# A three-helix minibinder on a PIN-family toxin component

## The starting design and how it sits

The target was a putative toxin-antitoxin system toxin component of the PIN family, from an Anaerolineae bacterium; the sequence may be one domain of the full protein. PIN-domain toxins are typically ribonucleases.

Target sequence: MRVILDANLFISAVLVPYGRPAQILQAWRDGRFELVMSPAILAEIRRVLHYPRLQRKHGWSESEIDAFLDGLRAAAIIVPGRVKLAVVRDNPTDDKYVSAAVEADAAYIISGDEHLKAIGSYQGIMILAPAAFLQDVLGMLE

The binder was a minibinder of 88 residues folded into three helices.

Starting design: KKLAKNISDKDQRKLYRYLWQALILKSGAKKIGGELEKEGNEFYNEVSSYLDELEKKEKVSKKELKEAFKKYKKIQDKLIEKIKKAFQ

In silico complex, binder last:
């Protein structure tokens, strides 16, 4: 199955080796789902990695940030970003996740964001919190 | 970038997933330092070098690829556990 992950899940997993984000990325490593990315989602991850507060925490050079994003781009299914939707009215910057999911025919979008979660589903795509995805889809109890 | 032409898209993504994970483990191991930092660097360099080698090849056997996946999973899992213990 194809899955979209919120950019913050990647950031959290980079900072700590435990918790729900780390478990979801472990499930990806184990082949439990296929990760989908778009240029817009990759750009957001890069932007967040450059926030001064987060740079102090991860301590990565520009070449390390480039390698991380290039590796993610090579490891994921990439959609070109041809679909442009206006769905998340209270937070339009989250439209990129729904757009990528529609373009890839993804089954799930995983996010802790309240604006995305409030949608619940879109065209058969389920929007789930990390805990619900781990427990209800992957059968992984905390 | 395309690796050896006979590698499926799924297997190519799996190889790059190991490279991506190796980079994260290198970063985590660097924060701890010592012998673990060396192990993290060695794993990243090994996966990176293998991918560079595959970029130059026309073909790779399924057996070779399967053995590489088995090896990298073992190294990765050991490094993850060592890093998790050091964070406790």
């Amino acid at each position: 199955m194809r899955v979209i992950l919120d950019a913050n899940l990647f950031i959290s997993a980079v900072l700590v080796p435990y918790g729900r984000p780390a478990q979801i990325l472990q499930a990806w490593r184990d082949g439990r789902f296929e990760l989908v990315m778009s240029p817009a989602i990759l750009a957001e991850i890069r932007r967040v990695l450059h926030y001064p507060r987060l740079q102090r925490k991860h301590g990565w050079s520009e070449s390390e940030i480039d390698a991380f994003l290039d590796g993610l781009r090579a490891a994921a299914i990439i959609v070109p970003g041809r679909v442009k939707l206006a769905v998340v009215r209270d937070n339009p910057t989250d439209d990129k996740y729904v757009s990528a999911a529609v373009e890839a025919d993804a089954a799930y979008i995983i996010s802790g964001d309240e604006h995305l979660k409030a949608i619940g589903s879109y065209q058969g795509i389920m929007i789930l919190a990390p805990a619900a995805f781990l427990q209800d889809v992957l059968g992984m109890l905390e | 970038k395309k690796l050896a032409k006979n590698i499926s898209d799924k297997d190519q993504r799996k190889l790059y997933r190991y490279l991506w994970q190796a980079l994260i483990l290198k970063s985590g191991a660097k924060k701890i330092g010592g012998e673990l930092e060396k192990e993290g660097n060695e794993f990243y360099n090994e996966v990176s070098s293998y991918l560079d080698e595959l970029e130059k090849k026309e073909k790779v056997s399924k057996k070779e690829l399967k053995e590489a996946f088995k090896k990298y999973k073992k190294i990765q899992d050991k490094l993850i556990e060592k890093i998790k213990k050091a964070f406790q």

Everything here is computed, not measured: a model predicted each complex, and each mutation was judged by how its predicted interface scored beside the baseline's.

Helix 1 of the binder supplied most of the interface. Its R13 formed a salt bridge with target E34 and lay along A75, A76 and I77. Y16 rested on A74 and A75, while R17 covered W28, R29 and A75. Further along, W20 filled a nonpolar patch made by F10, L25, W28, F68, G71 and L72, with Q21 beside it on R29. L23 and I24 met F68, and S27 reached W60. Helix 3 added a salt bridge from K73 to D30, and K84 and F87 touched P17. Helix 2 stayed largely out of the contact.

## Helix 1 along A74–I77, W28 and R29

Step 1 was the mutation R17→K. It ranked far worse than the baseline, which stayed as it was. R17 had lain across target W28, R29 and A75; with K17 the model could no longer place the binder with confidence, so there were no new contacts to read. Lysine keeps the positive charge but lacks arginine's broad, flat end group, which probably mattered against W28.

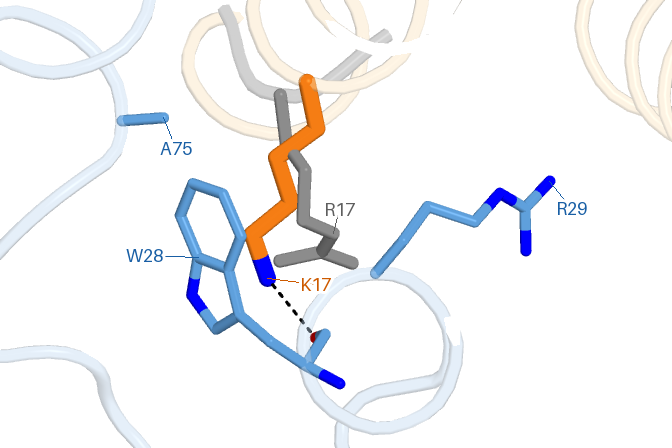
Close-up of R17→K, with the old side chain in gray, the new one in orange and target residues W28, R29 and A75 in blue. In every panel, a dashed line is a polar contact in that particular model; the text goes by what most predictions agree on, which may be fewer bonds.

Step 2 changed a neighbor on the same helix, Y16→E. This too ranked far worse, and the baseline was kept. The tyrosine ring had rested on target A74 and A75, and the glutamate variant gave no trustworthy placement. A likely reason is that a negative charge replaced an aromatic ring against two small nonpolar residues.

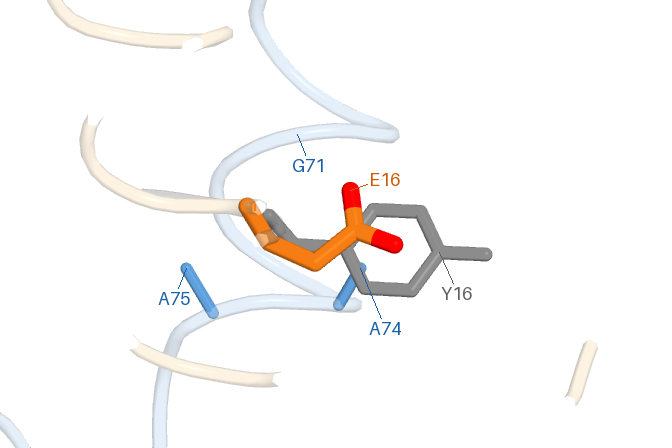
Close-up of Y16→E beside target residues G71, A74 and A75.

Step 3 returned to position 17 with R17→Q. The result was again far worse, and R17 remained. The same contacts with W28, R29 and A75 were at stake, and again the predicted complex was not reliable. Glutamine is neutral and shorter than arginine. Like lysine, it lacks the flat, charged end group, so the two results fit one inference.

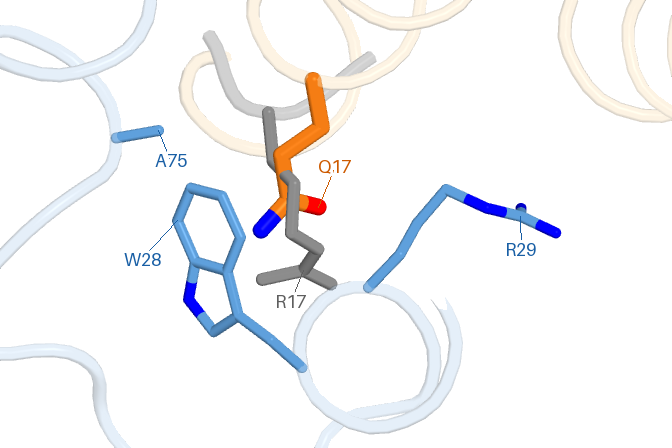
Close-up of R17→Q beside target residues W28, R29 and A75.

Step 4 was R13→M, at the end of the interface near E34. It ranked worse, though not as badly as the mutations at 16 and 17, and was not carried forward. M13 still lay on target A75 and A76 but lost I77 and the salt bridge to E34. Methionine has no charge to offer E34, which probably explains the drop. Elsewhere, binder Q21 exchanged its H-bond with R29 for one to the backbone of target L25.

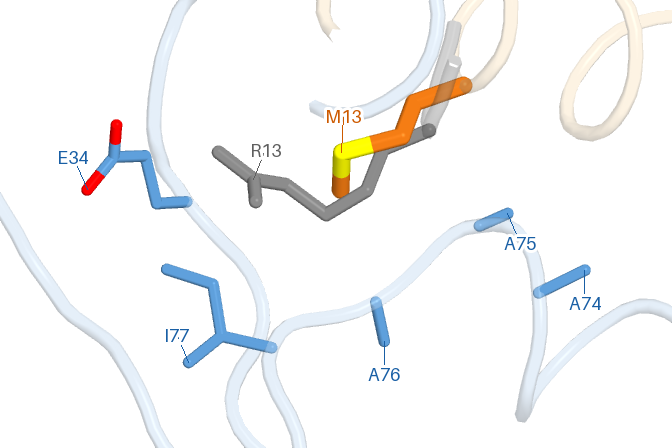
Close-up of R13→M beside target residues E34, A74, A75, A76 and I77.

## The nonpolar patch at F68 and the neighboring W60

In step 5, W20→M ranked about the same as the baseline, so W20 stayed. The tryptophan had sat in the middle of the nonpolar patch and formed an H-bond to the backbone of F68. M20 gave up that bond and the contacts with F10 and target L25, but kept W28, F68, G71 and L72. Methionine is also large and nonpolar, which may be why the smaller contact cost so little.

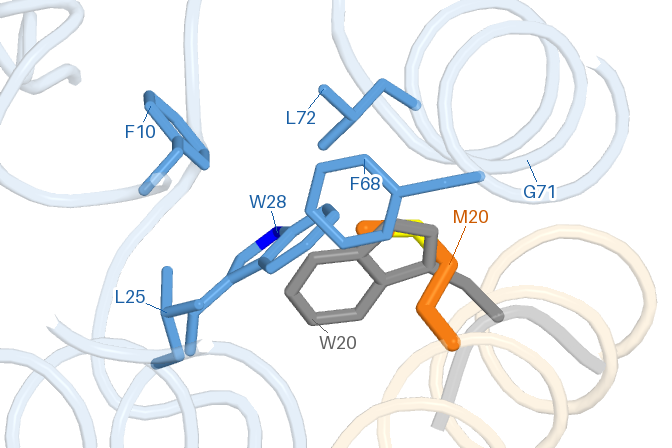
Close-up of W20→M beside target residues F10, L25, W28, F68, G71 and L72.

Step 6 was S27→N, farther along helix 1. It ranked far better and became the new baseline. S27 had both touched W60 and shared an H-bond with it; N27 kept the touch and lost the bond. The local contacts therefore do not explain the gain. In the same model, binder R17 formed a salt bridge with E34, which may have contributed, and Q21 again bonded to the backbone of target L25 instead of to R29.

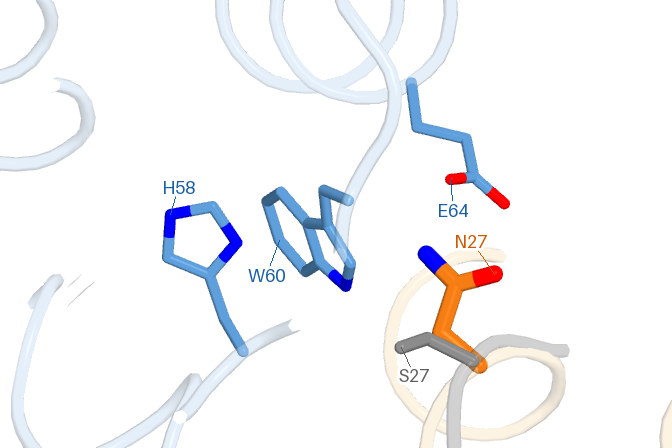
Close-up of S27→N beside target residues H58, W60 and E64.

## I80, R13 and K73 around the target's charged rim

Step 7 moved to helix 3 with I80→L, which ranked worse; the baseline kept I80. The isoleucine had lain against target Q26, whereas L80 made only marginal contact with Q26 and P17. The two side chains are equally nonpolar and differ only in where they branch, so shape is the likelier cause. The R17 salt bridge with E34 also disappeared, and K73 no longer rested against D30.

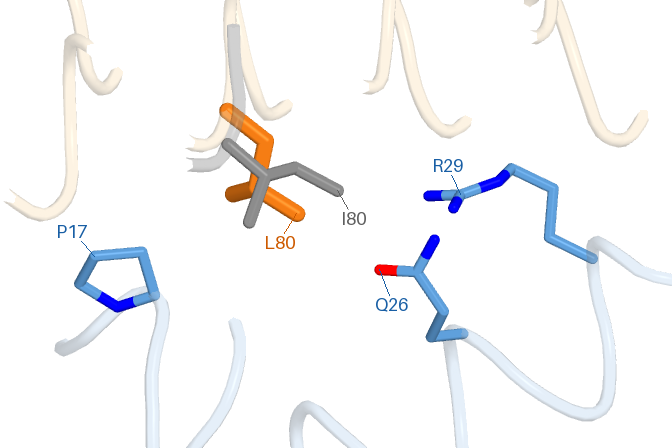
Close-up of I80→L beside target residues P17, Q26 and R29.

Step 8 tested the E34 corner with R13→W. It ranked far worse and was dropped. In the baseline, R13 held its salt bridge with E34 and covered A75, A76 and I77. With tryptophan there, the model gave no dependable arrangement. Tryptophan is bulky and cannot pair with E34's negative charge, and the loss of that pairing is the simplest inference.

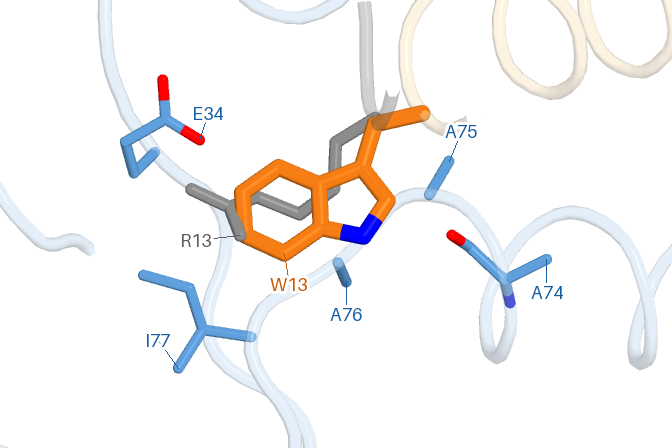
Close-up of R13→W beside target residues E34, A74, A75, A76 and I77.

Step 9 was K73→D on helix 3, and it ranked far worse, leaving K73 in place. The lysine had formed a salt bridge with target D30, even though it also sat near the like-charged R29. D73 held no lasting contact with the target. Putting a negative charge where D30 is already negative would be expected to repel. The R17 salt bridge with E34 was lost as well.

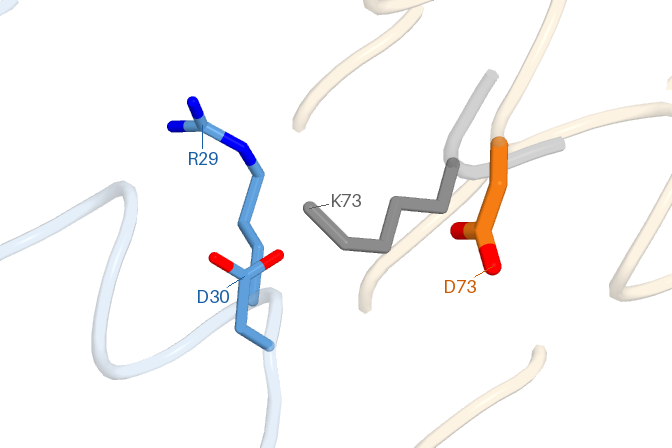
Close-up of K73→D beside target residues R29 and D30.

## The C-terminal end and D77

Step 10 changed the last residue, Q88→P. It ranked about the same, and the baseline was unchanged. Neither Q88 nor P88 had a lasting contact with the target, which fits the flat result. The one recorded difference was at a distance: binder Q21 lost its H-bond to the backbone of target L25.

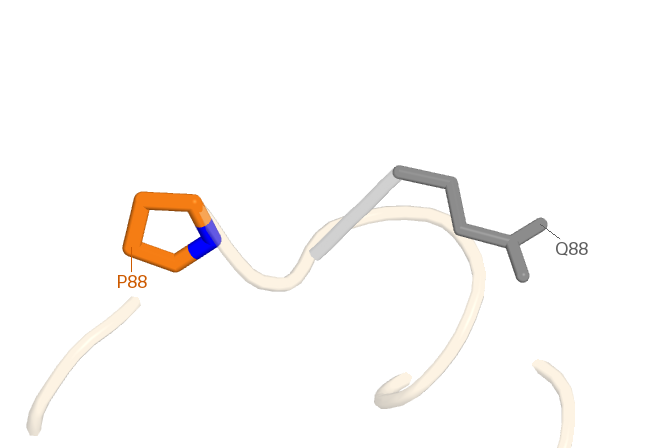
Close-up of Q88→P, with the old binder laid onto the new pose and no target residue close enough to be drawn.

Step 11 combined K10→M + F87→Y, one at the start of helix 1 and one near the end of helix 3. The pair ranked about the same and was not adopted. Residue 10 just grazed E34 both before and after. F87 had touched target P17 and Y18, and Y87 kept only Y18. Both F and Y are aromatic, so a small effect there is plausible, but the pair was not separated. Binder K30 also lost a salt bridge with E64, without a visible penalty.

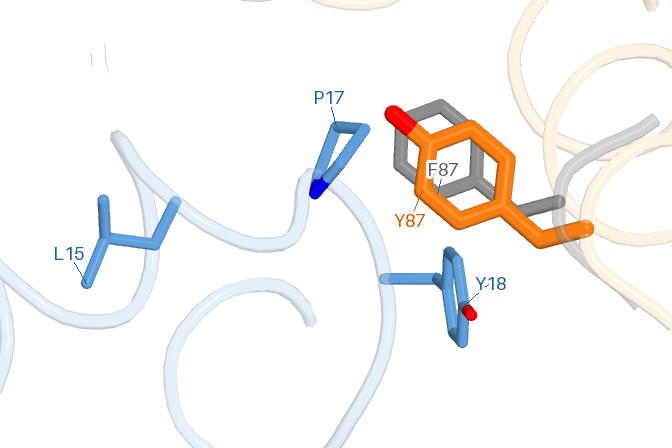
Close-up of F87→Y beside target residues L15, P17 and Y18.

Step 12 was D77→Q on helix 3. It ranked far worse, so D77 stayed. The aspartate had formed a salt bridge with target R29, and Q77 held nothing on the target. Glutamine is polar but uncharged, and the lost charge pairing with R29 is the probable reason.

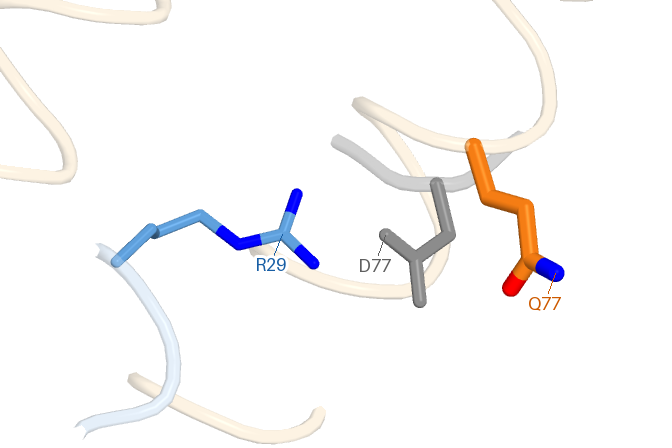
Close-up of D77→Q beside target residue R29.

## The E34 corner

Step 13 placed a leucine at the corner, R13→L. This ranked far worse, and the arginine was retained. Its salt bridge with E34 and its cover over A75, A76 and I77 gave way to a model too uncertain to read. Leucine suits the nonpolar residues but leaves E34 without a partner, which again looks like the main loss.

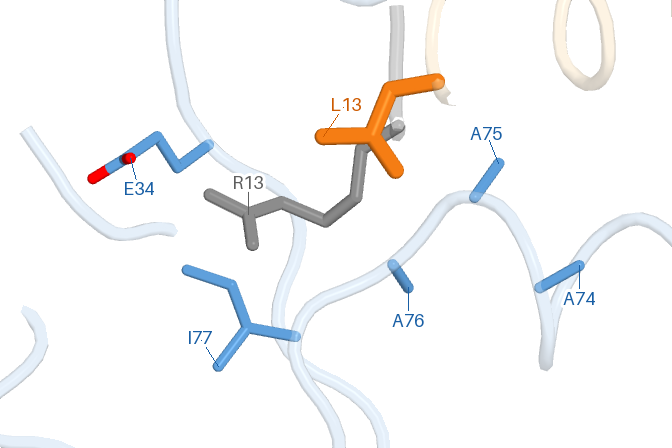
Close-up of R13→L beside target residues E34, A74, A75, A76 and I77.

Step 14 paired R13→Y + Q88→V. Together they ranked far worse, and neither was kept. R13 had the contacts described above, Q88 had none, and the new complex was not placed with confidence. Tyrosine can form H-bonds but carries no positive charge for E34. Position 13 is the likelier culprit, though this step alone cannot prove it.

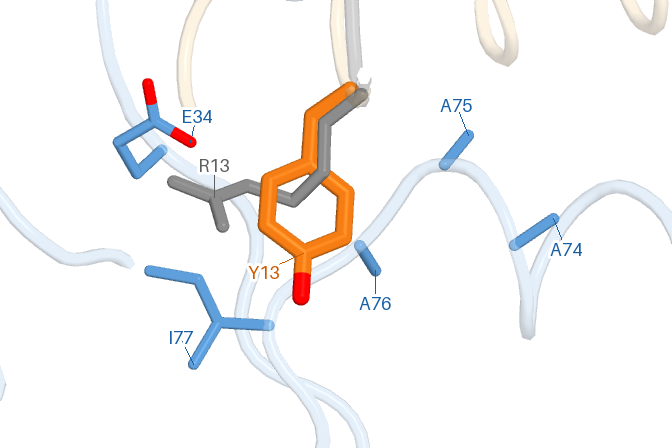
Close-up of R13→Y, with the variant laid onto the earlier design's pose, beside target residues E34, A74, A75, A76 and I77.

Step 15 joined R13→A + D77→N. The pair ranked far worse, and the baseline stood. It removed two charged side chains at once: R13, paired with E34, and D77, paired with R29. No reliable placement resulted. Losing both charge pairings is a reasonable explanation, but the shares of the two mutations cannot be told apart.

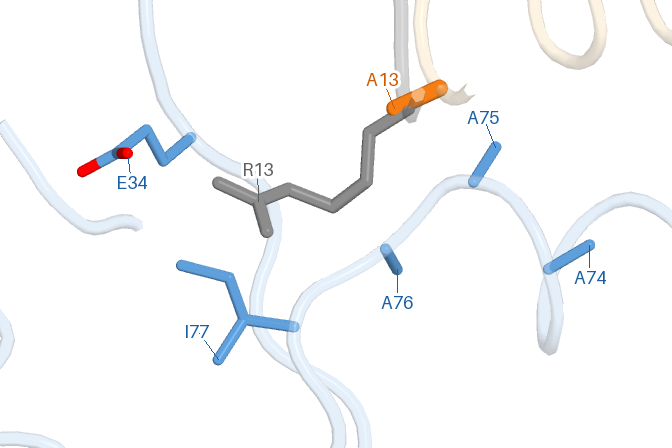
Close-up of R13→A beside target residues E34, A74, A75, A76 and I77.

## The middle of helix 1, at F68, A74 and R29

Step 16 combined W20→L + A68→V, and it ranked better, so both mutations entered the baseline. L20 kept W28, F68, G71 and L72 but lost F10, target L25 and the H-bond to the backbone of F68. Residue 68, on helix 3, had no lasting target contact in either form. L20 is smaller yet still nonpolar, which suits the patch, but the gain cannot be assigned to one mutation. Oddly, the salt bridges from R13 and R17 to E34 were both absent from this model, so its contacts do not fully explain the result.

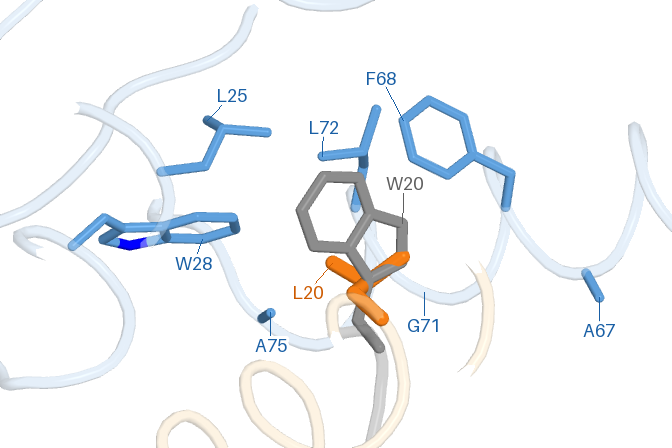
Close-up of W20→L beside target residues L25, W28, A67, F68, G71, L72 and A75.

Step 17 was Y16→H + Y44→E. It ranked about the same, and the baseline kept both tyrosines. H16 stayed on target A74 and A75, as Y16 had. Y44, on helix 2, had only grazed A67, and E44 reached nothing reliably. Histidine is also aromatic, which may be why it was tolerated where glutamate was not. The R13 salt bridge with E34 returned, while binder L23 lost W60 and F68.

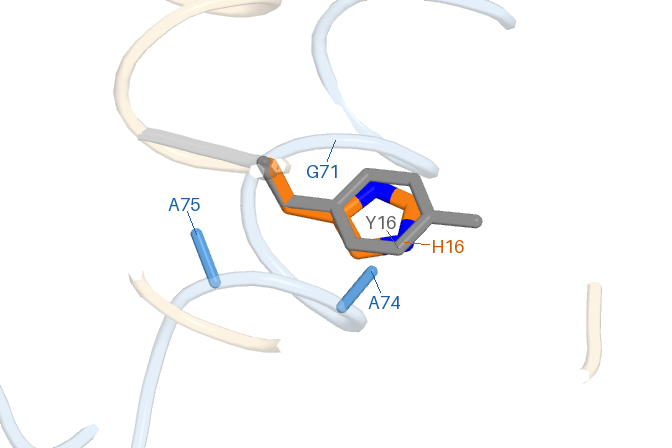
Close-up of Y16→H beside target residues G71, A74 and A75.

Step 18 was Q21→I. It ranked better and was carried forward. Q21 had rested on target R29 alone; I21 touched both R29 and target L25. A nonpolar side chain beside L25 is a sensible fit and may account for the gain. The R17 salt bridge with E34 also reappeared, and N27 formed an H-bond to the backbone of H58.

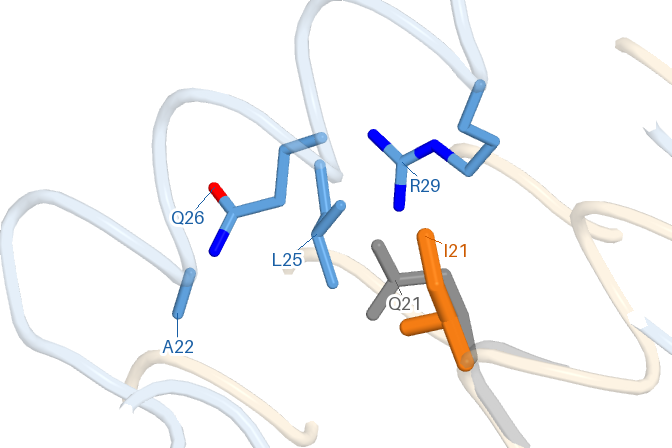
Close-up of Q21→I beside target residues A22, L25, Q26 and R29.

Step 19 changed the binder's own L25, with L25→I. It ranked about the same and was not adopted. Binder L25 had only skimmed target P17, and I25 lost even that, while neighboring I24 picked P17 up. N27 switched its H-bond from the backbone of H58 to W60. A swap between similar nonpolar side chains at the margin would be expected to matter little.

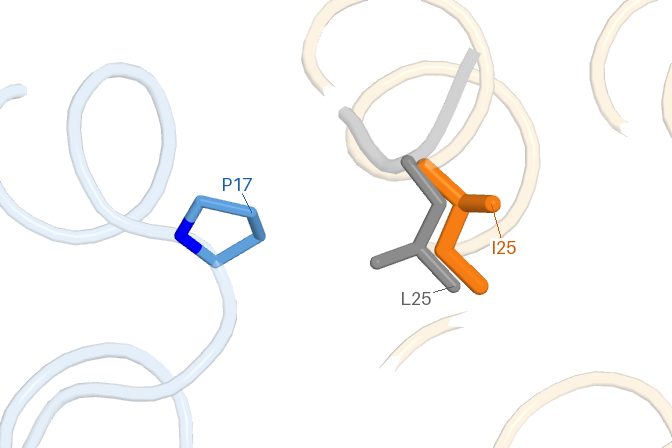
Close-up of L25→I beside target residue P17.

The overall best was therefore the design from step 18, carrying S27→N, W20→L, A68→V and Q21→I. It ranked far better than the starting design, and its interface was predicted with confidence.

Final design: KKLAKNISDKDQRKLYRYLLIALILKNGAKKIGGELEKEGNEFYNEVSSYLDELEKKEKVSKKELKEVFKKYKKIQDKLIEKIKKAFQ

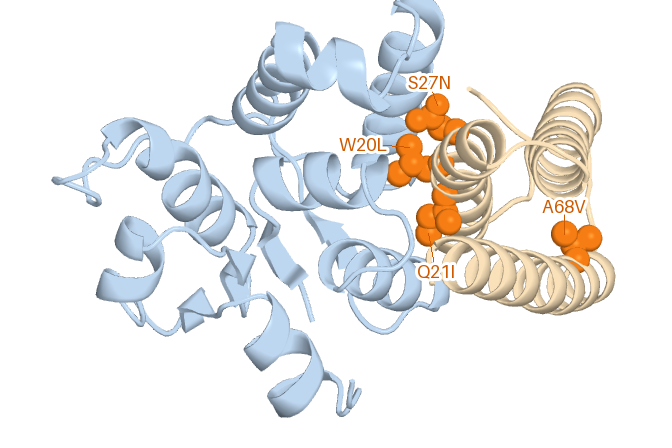
The whole final complex, with the target in pale blue, the binder in pale orange and the side chains that differ from the start as orange spheres.

## What this target wants from a binder

The predictions favored a helix 1 with charged residues at one end and nonpolar ones in the middle. Position 13 called for arginine, facing E34 and the A75–A76 surface. Methionine ranked worse there, tryptophan and leucine far worse, and tyrosine and alanine also failed in pairs with other mutations. Position 17 likewise favored arginine over lysine or glutamine, so positive charge alone was not enough beside W28 and R29.

Position 16 suited an aromatic side chain over A74 and A75: glutamate ranked far worse, while histidine, tested together with Y44→E, held level. Position 20 needed a nonpolar side chain for the patch around W28, F68, G71 and L72, but not necessarily a large aromatic one. Methionine matched tryptophan, and leucine was part of a better-ranked pair with A68→V. At position 21, isoleucine was favored over glutamine beside target L25 and R29. Asparagine was strongly favored over serine at 27, near W60 and H58, for reasons the contacts leave open.

Helix 3 mattered mostly through charge. Position 73 favored a positive side chain facing D30, and position 77 a negative one facing R29. At position 80, isoleucine was preferred to leucine near Q26. The binder's edges were more forgiving: changes at 25 and 88, and the joint change at 10 and 87, made little difference.

The predictions advise against placing a negative charge near D30 or against A74 and A75, leaving R29 without its partner at 77, or replacing R13 with a neutral side chain. One doubt remains about E34. Its salt bridges came and went between models, and one better-ranked model lacked them, so a single contact is a weaker guide than the pattern across mutations.